# Changing a minibinder against a YceI-like protein

The target is a YceI-like domain-containing protein from Propionibacteriaceae, or possibly one domain of it.

Target sequence: MTITPGIHEIGPDQGDLRLHTTCRGAMARMGHDLTLGVDTWRAKLDAGETVDACALRVTADLTTLRVVSSSGGAKPTTEEDHEQIIANAADSLGVATHPQLTYVSTSIGGTWDAGRVDGQLTLHGTTAPQSFDVRADGDAHVLTGTITQSHFGIKPFSAMMGALKLADEVAVEVRVVL

Starting binder sequence: MSPKAKREYKLELRIAEDALVRNKKAIPKYKKIVAMKLSGKDQREAEATLKALQNDYKITLNARAIIKEILRANA

Here is the predicted structure of the unmutated complex.
């Protein structure tokens, strides 16, 4: 599968941007594993004739973060729980002062079916190197990677005096059909 | 419920109750620190800590309530 050379504008109409969180600690069983979504995001892919001639820029509006689904815990989450989860996430991410996540690639390699993107992620006012793998999955392109919250000065959410914590690692999945 | 599951919920109840005790002790301490009107970063950190402790107290109360209901419903 190849991508037509030129500029591709990509957003929520072409796919989803998802974040996956998990729980750690003595009370992890009472916590929920979460799938979060960002409703407003935009990617620009400047596709060259070869993979290494491509450039990618992504911007996501973290004020549009929402709970897509949850699993685990003693009870299913309610809409009231989702509101609290998003409020806690917004506080942890500093969304009031840093509402955007921005990614700019510095290198793209591999094949059209199995690529790797290296670049700079700006999150929580910190810019750091971040890489993602990209694979073809039917007619979709799936970008995956792991963001380590502490590398961006984010303190992972914790509760119950530390007995329940989010894992520092947050999985990212972007699935698009071009 | 199985005896093993009951022991696990009882342990989790004790963890929640211990967290509530520790939180209840910490909240007045941080209220006093915030009332001192420190300057700059120290005041902002104290205010953020107090807010986090109060939010955690709420979360922990809810967890305790859930565990108590599970134990009572399966008594």

Every structure and binding outcome here is computed rather than measured.

## Round 1

I'd call glutamate 12 to aspartate, together with aspartate 56 to glutamate, a predicted loser for binding. On binder helix 1, the shorter Asp12 keeps the salt bridge to target Arg29 and the contact with Met27, but loses Met30. On helix 2, Asp56 hydrogen-bonds to the backbone of target Met160 and Met161, whereas Glu56 bonds only to Met160. Other binder contacts shift away from these two methionines and toward Arg29 and Met30. Both charges are preserved, so side-chain length probably matters at one or both positions.

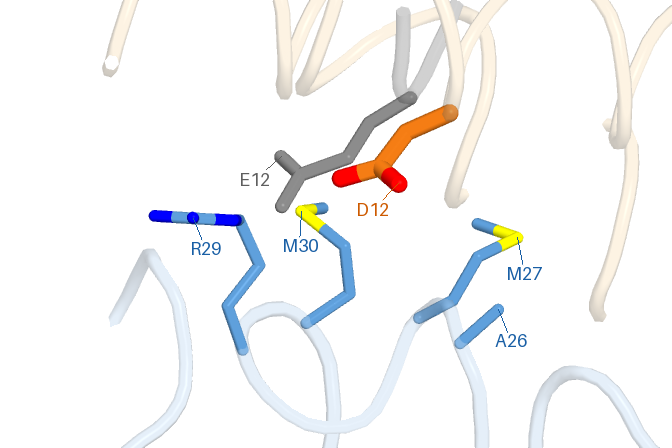
Glutamate 12 to aspartate near target Met27, Arg29 and Met30, with the old side chain gray, the new one orange and target residues blue. Only one of the repeated predictions is pictured each time, with dashes for its possible hydrogen bonds; the text goes by what most predictions agree on, which may be fewer bonds.

## Round 2

Alanine 19 to valine, on helix 1, is evaluated next, and the predicted effect on binding is unfavorable. Both side chains rest against target Met160 and Met161. Binder Ile59 gains contact with target Ala159, but binder Asn23 loses Met161, Thr60 loses Met160, and Asn55 loses its hydrogen bond to Gln84. The extra bulk may displace the methionines from their other partners.

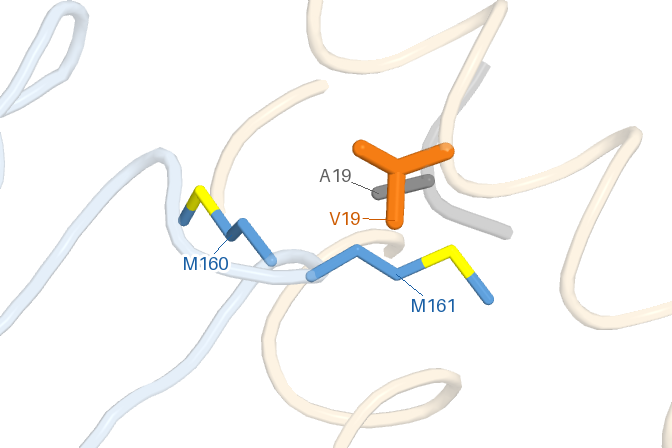
Alanine 19 to valine beside target Met160 and Met161.

## Round 3

With aspartate 56 to methionine, predicted affinity falls sharply. No reliable binding arrangement emerges. Asp56 sits against target Ala159, where its carboxylate can accept hydrogen bonds from the backbone NH groups of Met160 and Met161. Methionine is a poor substitute for that, which suggests this loop needs a polar anchor despite its greasy side chains.

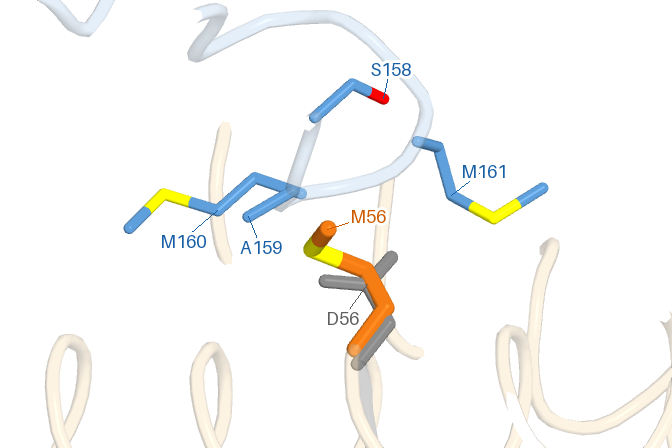
Aspartate 56 to methionine, overlaid on the parent's pose near target Ala159, Met160 and Met161.

## Round 4

I'd call glutamate 8 to asparagine, with isoleucine 59 to valine, a heavy loser for predicted binding. The complex becomes uncertain. In the parent sequence, Glu8 only grazes target Arg29, and Ile59 on helix 2 brushes target Asn88, Phe157, Ala159 and Met160. Such light contacts do not explain so large a drop, and the two changes cannot be separated.

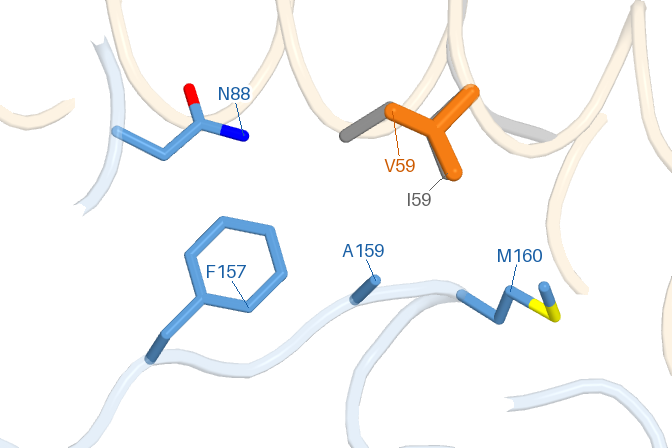
Isoleucine 59 to valine, overlaid on the parent's pose near target Asn88, Phe157, Ala159 and Met160.

## Round 5

For proline 28 to alanine, the computed call on binding is favorable. Neither residue makes steady contact with the target, and the salt bridge from binder Lys51 to target Asp91 disappears, so the contacts do not account for the gain. Alanine restores a backbone NH that proline lacks and may steady helix 1. This variant becomes the parent sequence.

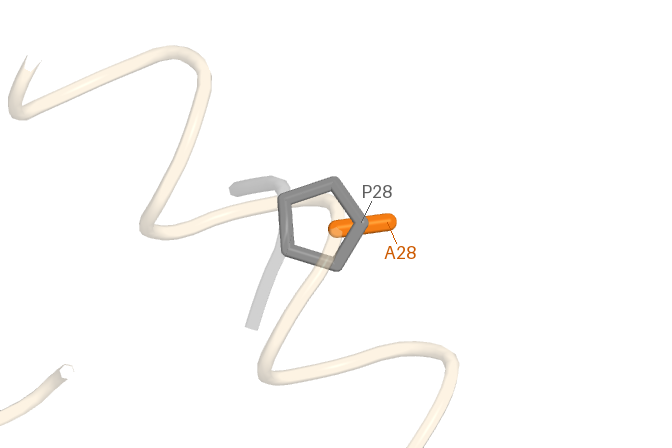
Proline 28 to alanine, with no target residue close enough to draw.

## Round 6

With lysine 41 to leucine, predicted affinity stays about where it was. This helix 2 position has no lasting target contact in either form, which fits the outcome. Binder Tyr9 loses a hydrogen bond to target Arg29 at little apparent cost. The parent sequence keeps Lys41.

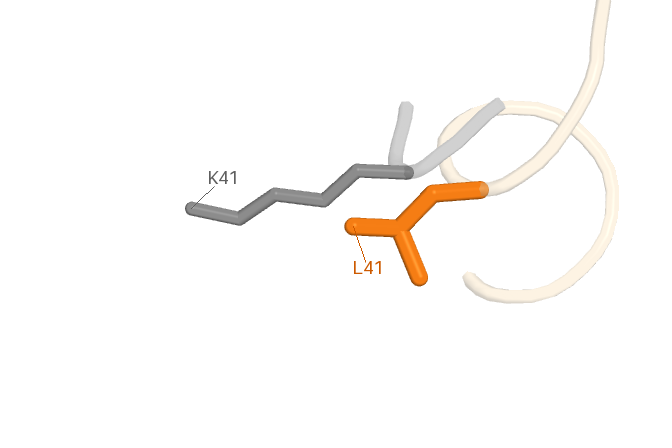
Lysine 41 to leucine, with no target residue nearby to draw.

## Round 7

I'd call glutamate 8 to glutamine, with alanine 52 to lysine, a predicted winner for binding. Gln8, like Glu8, only skims target Arg29. On helix 2, Ala52 has no steady partner, but the long, positive Lys52 forms a salt bridge with target Asp91. That bridge is a plausible source of the gain, although neither change is tested alone. Binder Tyr9 loses both its packing and its hydrogen bond with Arg29. Both changes enter the parent sequence.

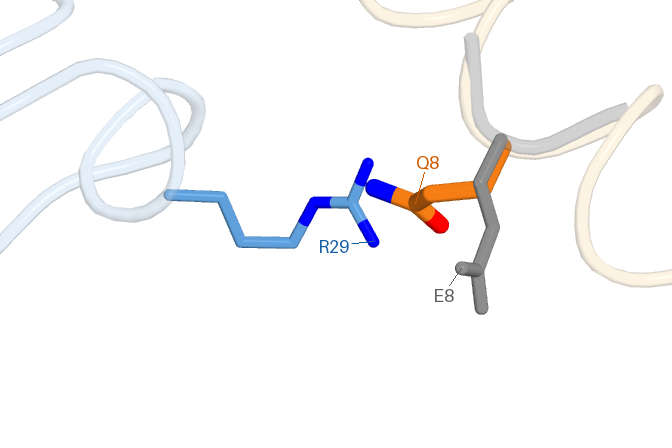
Glutamate 8 to glutamine beside target Arg29.

## Round 8

Arginine 22 to glutamate is evaluated, and the prediction for binding is strongly unfavorable. The variant has no dependable placement on the target. From helix 1, Arg22 lies against target Met161 and hydrogen-bonds to its backbone. Glutamate is shorter, oppositely charged and unable to donate that bond, so the loop probably loses a well-matched partner.

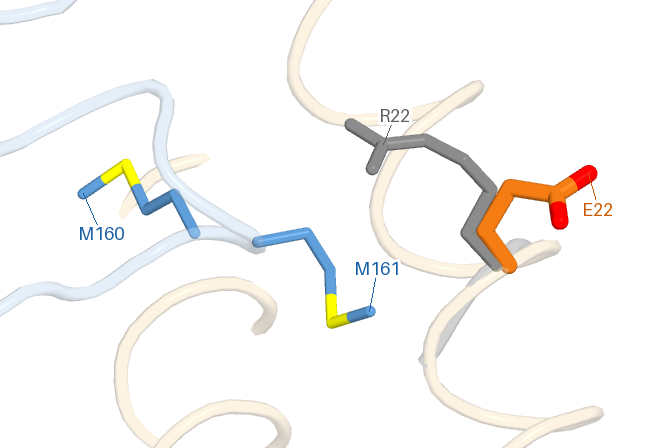
Arginine 22 to glutamate, overlaid on the parent's pose beside target Met160 and Met161.

## Round 9

With threonine 60 to leucine, on helix 2, modelled affinity falls. Leucine touches target Met160 as threonine does, and binder Asp56 and Ile59 now pack there too. However, binder Ala19 loses Met160, and Lys52 loses its bridge to target Asp91. The larger side chain may shift how the helices sit, outweighing the added packing.

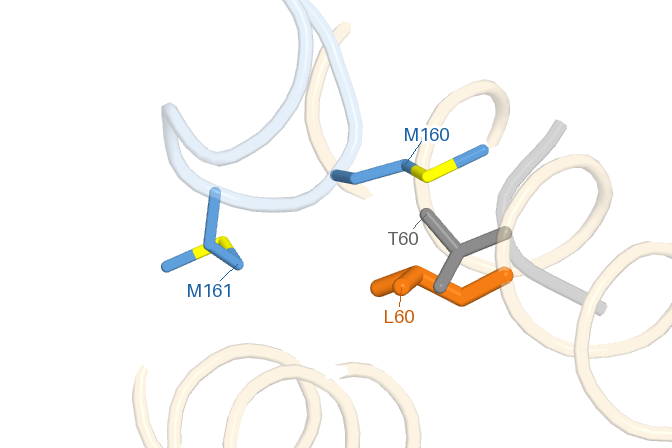
Threonine 60 to leucine beside target Met160 and Met161.

## Round 10

I'd call glutamate 12 to tyrosine, with lysine 52 to asparagine, a predicted loser by a wide margin. Tyr12 keeps contact with target Met27 and adds Met30, but gives up the salt bridge to Arg29. The short, neutral Asn52 no longer engages target Asp91, and binder Arg22 loses its backbone hydrogen bond to Met161. Aromatic packing seems insufficient to replace these polar links, though each change's share is unknown.

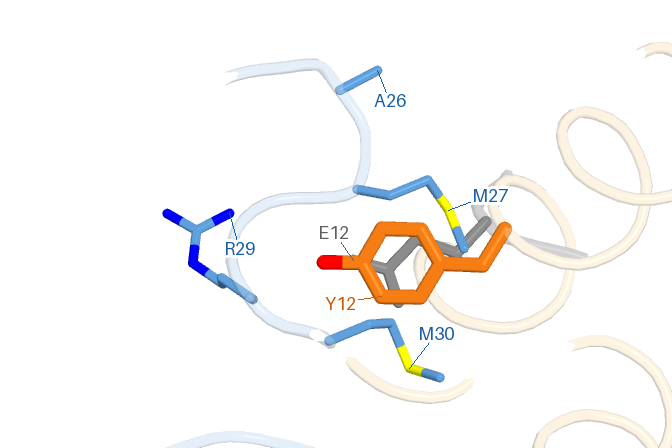
Glutamate 12 to tyrosine near target Met27, Arg29 and Met30.

## Round 11

For asparagine 23 to leucine, the computed call on binding is neutral. Either side chain packs from helix 1 against target Met161, so this contact appears to accept polar and nonpolar residues. Binder Arg22 loses its hydrogen bond to Met161, while Asn55 gains one to target Asn88, perhaps an even trade. The parent sequence retains Asn23.

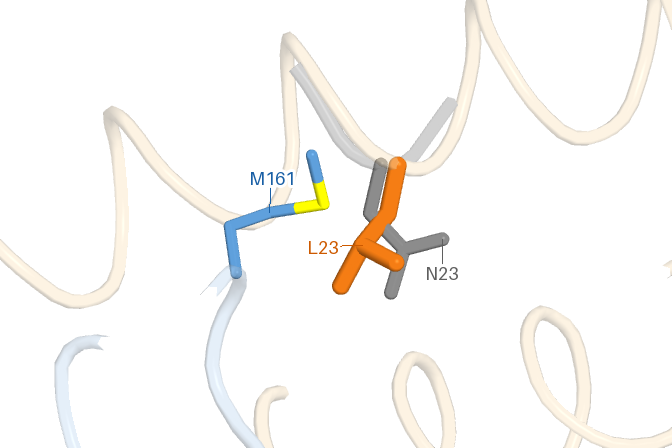
Asparagine 23 to leucine beside target Met161.

## Round 12

With alanine 26 to aspartate, predicted affinity drops steeply. The binder's Ala26, on helix 1, has no steady target contact. Asp26 forms a salt bridge with target Arg29, but the binder now docks differently. The new charge pair therefore belongs to another, apparently poorer arrangement and is no simple addition to the existing interface.

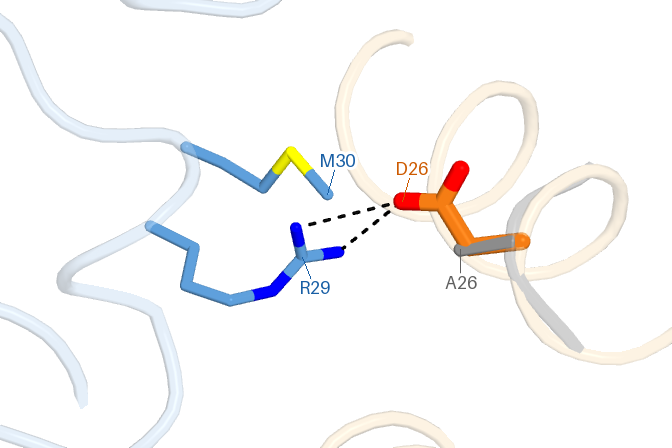
Alanine 26 to aspartate near target Arg29 and Met30, with the old binder overlaid on the new pose.

## Round 13

I'd call arginine 22 to serine, with threonine 60 to methionine, a major loser for predicted binding. No convincing complex forms. Serine is probably too short to reproduce Arg22's packing and hydrogen bond at target Met161, while methionine adds bulk where Thr60 meets target Met160. Both positions have already proved sensitive, and either could be responsible.

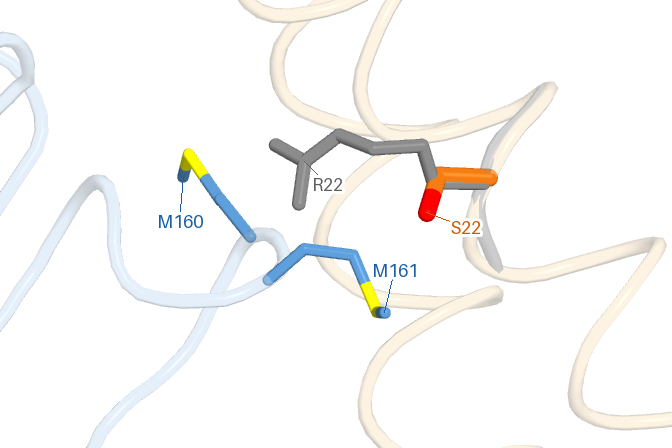
Arginine 22 to serine, overlaid on the parent's pose beside target Met160 and Met161.

## Round 14

Alanine 19 to methionine and alanine 26 to arginine are evaluated together, and the computed call is very unfavorable. The binder's placement becomes unreliable. Met19 may crowd target Met160 and Met161, consistent with the valine result, while Arg26 puts a large charged group at a position with no previous steady contact. Their effects cannot be untangled.

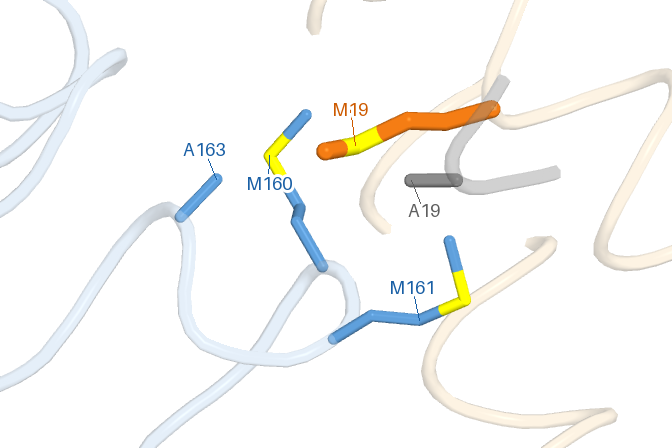
Alanine 19 to methionine near target Met160, Met161 and Ala163.

## Round 15

With threonine 60 to aspartate, expected affinity falls a long way. No trustworthy pose remains. Aspartate lacks threonine's methyl group and places a charge where the parent packs against the nonpolar side chain of target Met160. Together with the leucine result, this suggests the position needs a small, uncharged residue.

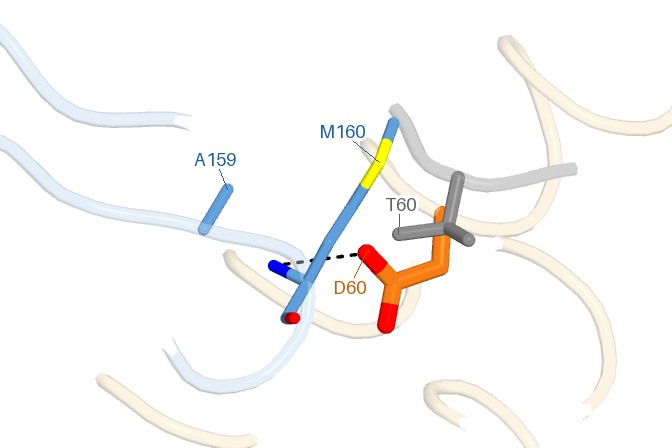
Threonine 60 to aspartate beside target Ala159 and Met160.

## Round 16

I'd call arginine 22 to alanine, with isoleucine 67 to phenylalanine, a substantial loser for predicted binding. Ala22 still touches target Met161 but cannot make the backbone hydrogen bond. On helix 2, Phe67 keeps isoleucine's contact with target Met30 and adds Met27. The drop fits the other Arg22 replacements, although the bulkier ring could also contribute.

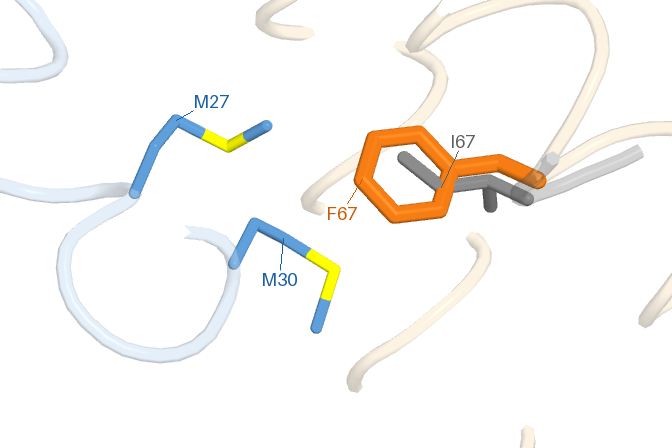
Isoleucine 67 to phenylalanine beside target Met27 and Met30.

## Final design and target preferences

The best design is the round 7 parent sequence, carrying glutamate 8 to glutamine, proline 28 to alanine and alanine 52 to lysine. It is predicted to bind far better than the starting binder, with a confidently modelled interface.

Final binder sequence: MSPKAKRQYKLELRIAEDALVRNKKAIAKYKKIVAMKLSGKDQREAEATLKKLQNDYKITLNARAIIKEILRANA

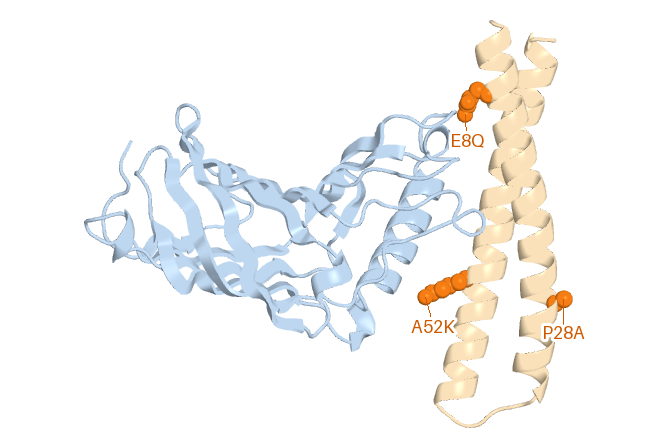
The final complex, with the target pale blue, the binder pale orange and side chains that differ from the start as orange spheres.

The predictions favor a close fit around the target loop bearing Ala159, Met160 and Met161. Binder Asp56 supplies a short carboxylate for its backbone, and Arg22 a long side chain that packs and donates a hydrogen bond. Small, uncharged Ala19 and Thr60 appear to leave room for the methionines, with Ala63 alongside. Position 23 accepts asparagine or leucine.

Elsewhere, the favored design pairs binder Glu12 with target Arg29 and binder Lys52 with target Asp91, although both positions were changed only in combination with others. Nonpolar Ile15, Ile67 and Ile66 pack against target Met27, Met30 and Lys75, respectively. Away from the interface, alanine is preferred to proline at binder position 28.

The predictions argue against extra bulk at binder positions 19 and 60, aspartate at 26 or 60, and replacing Asp56 or Arg22. Added hydrophobic contact is no reliable gain when it costs the polar links that appear to hold the binder in place.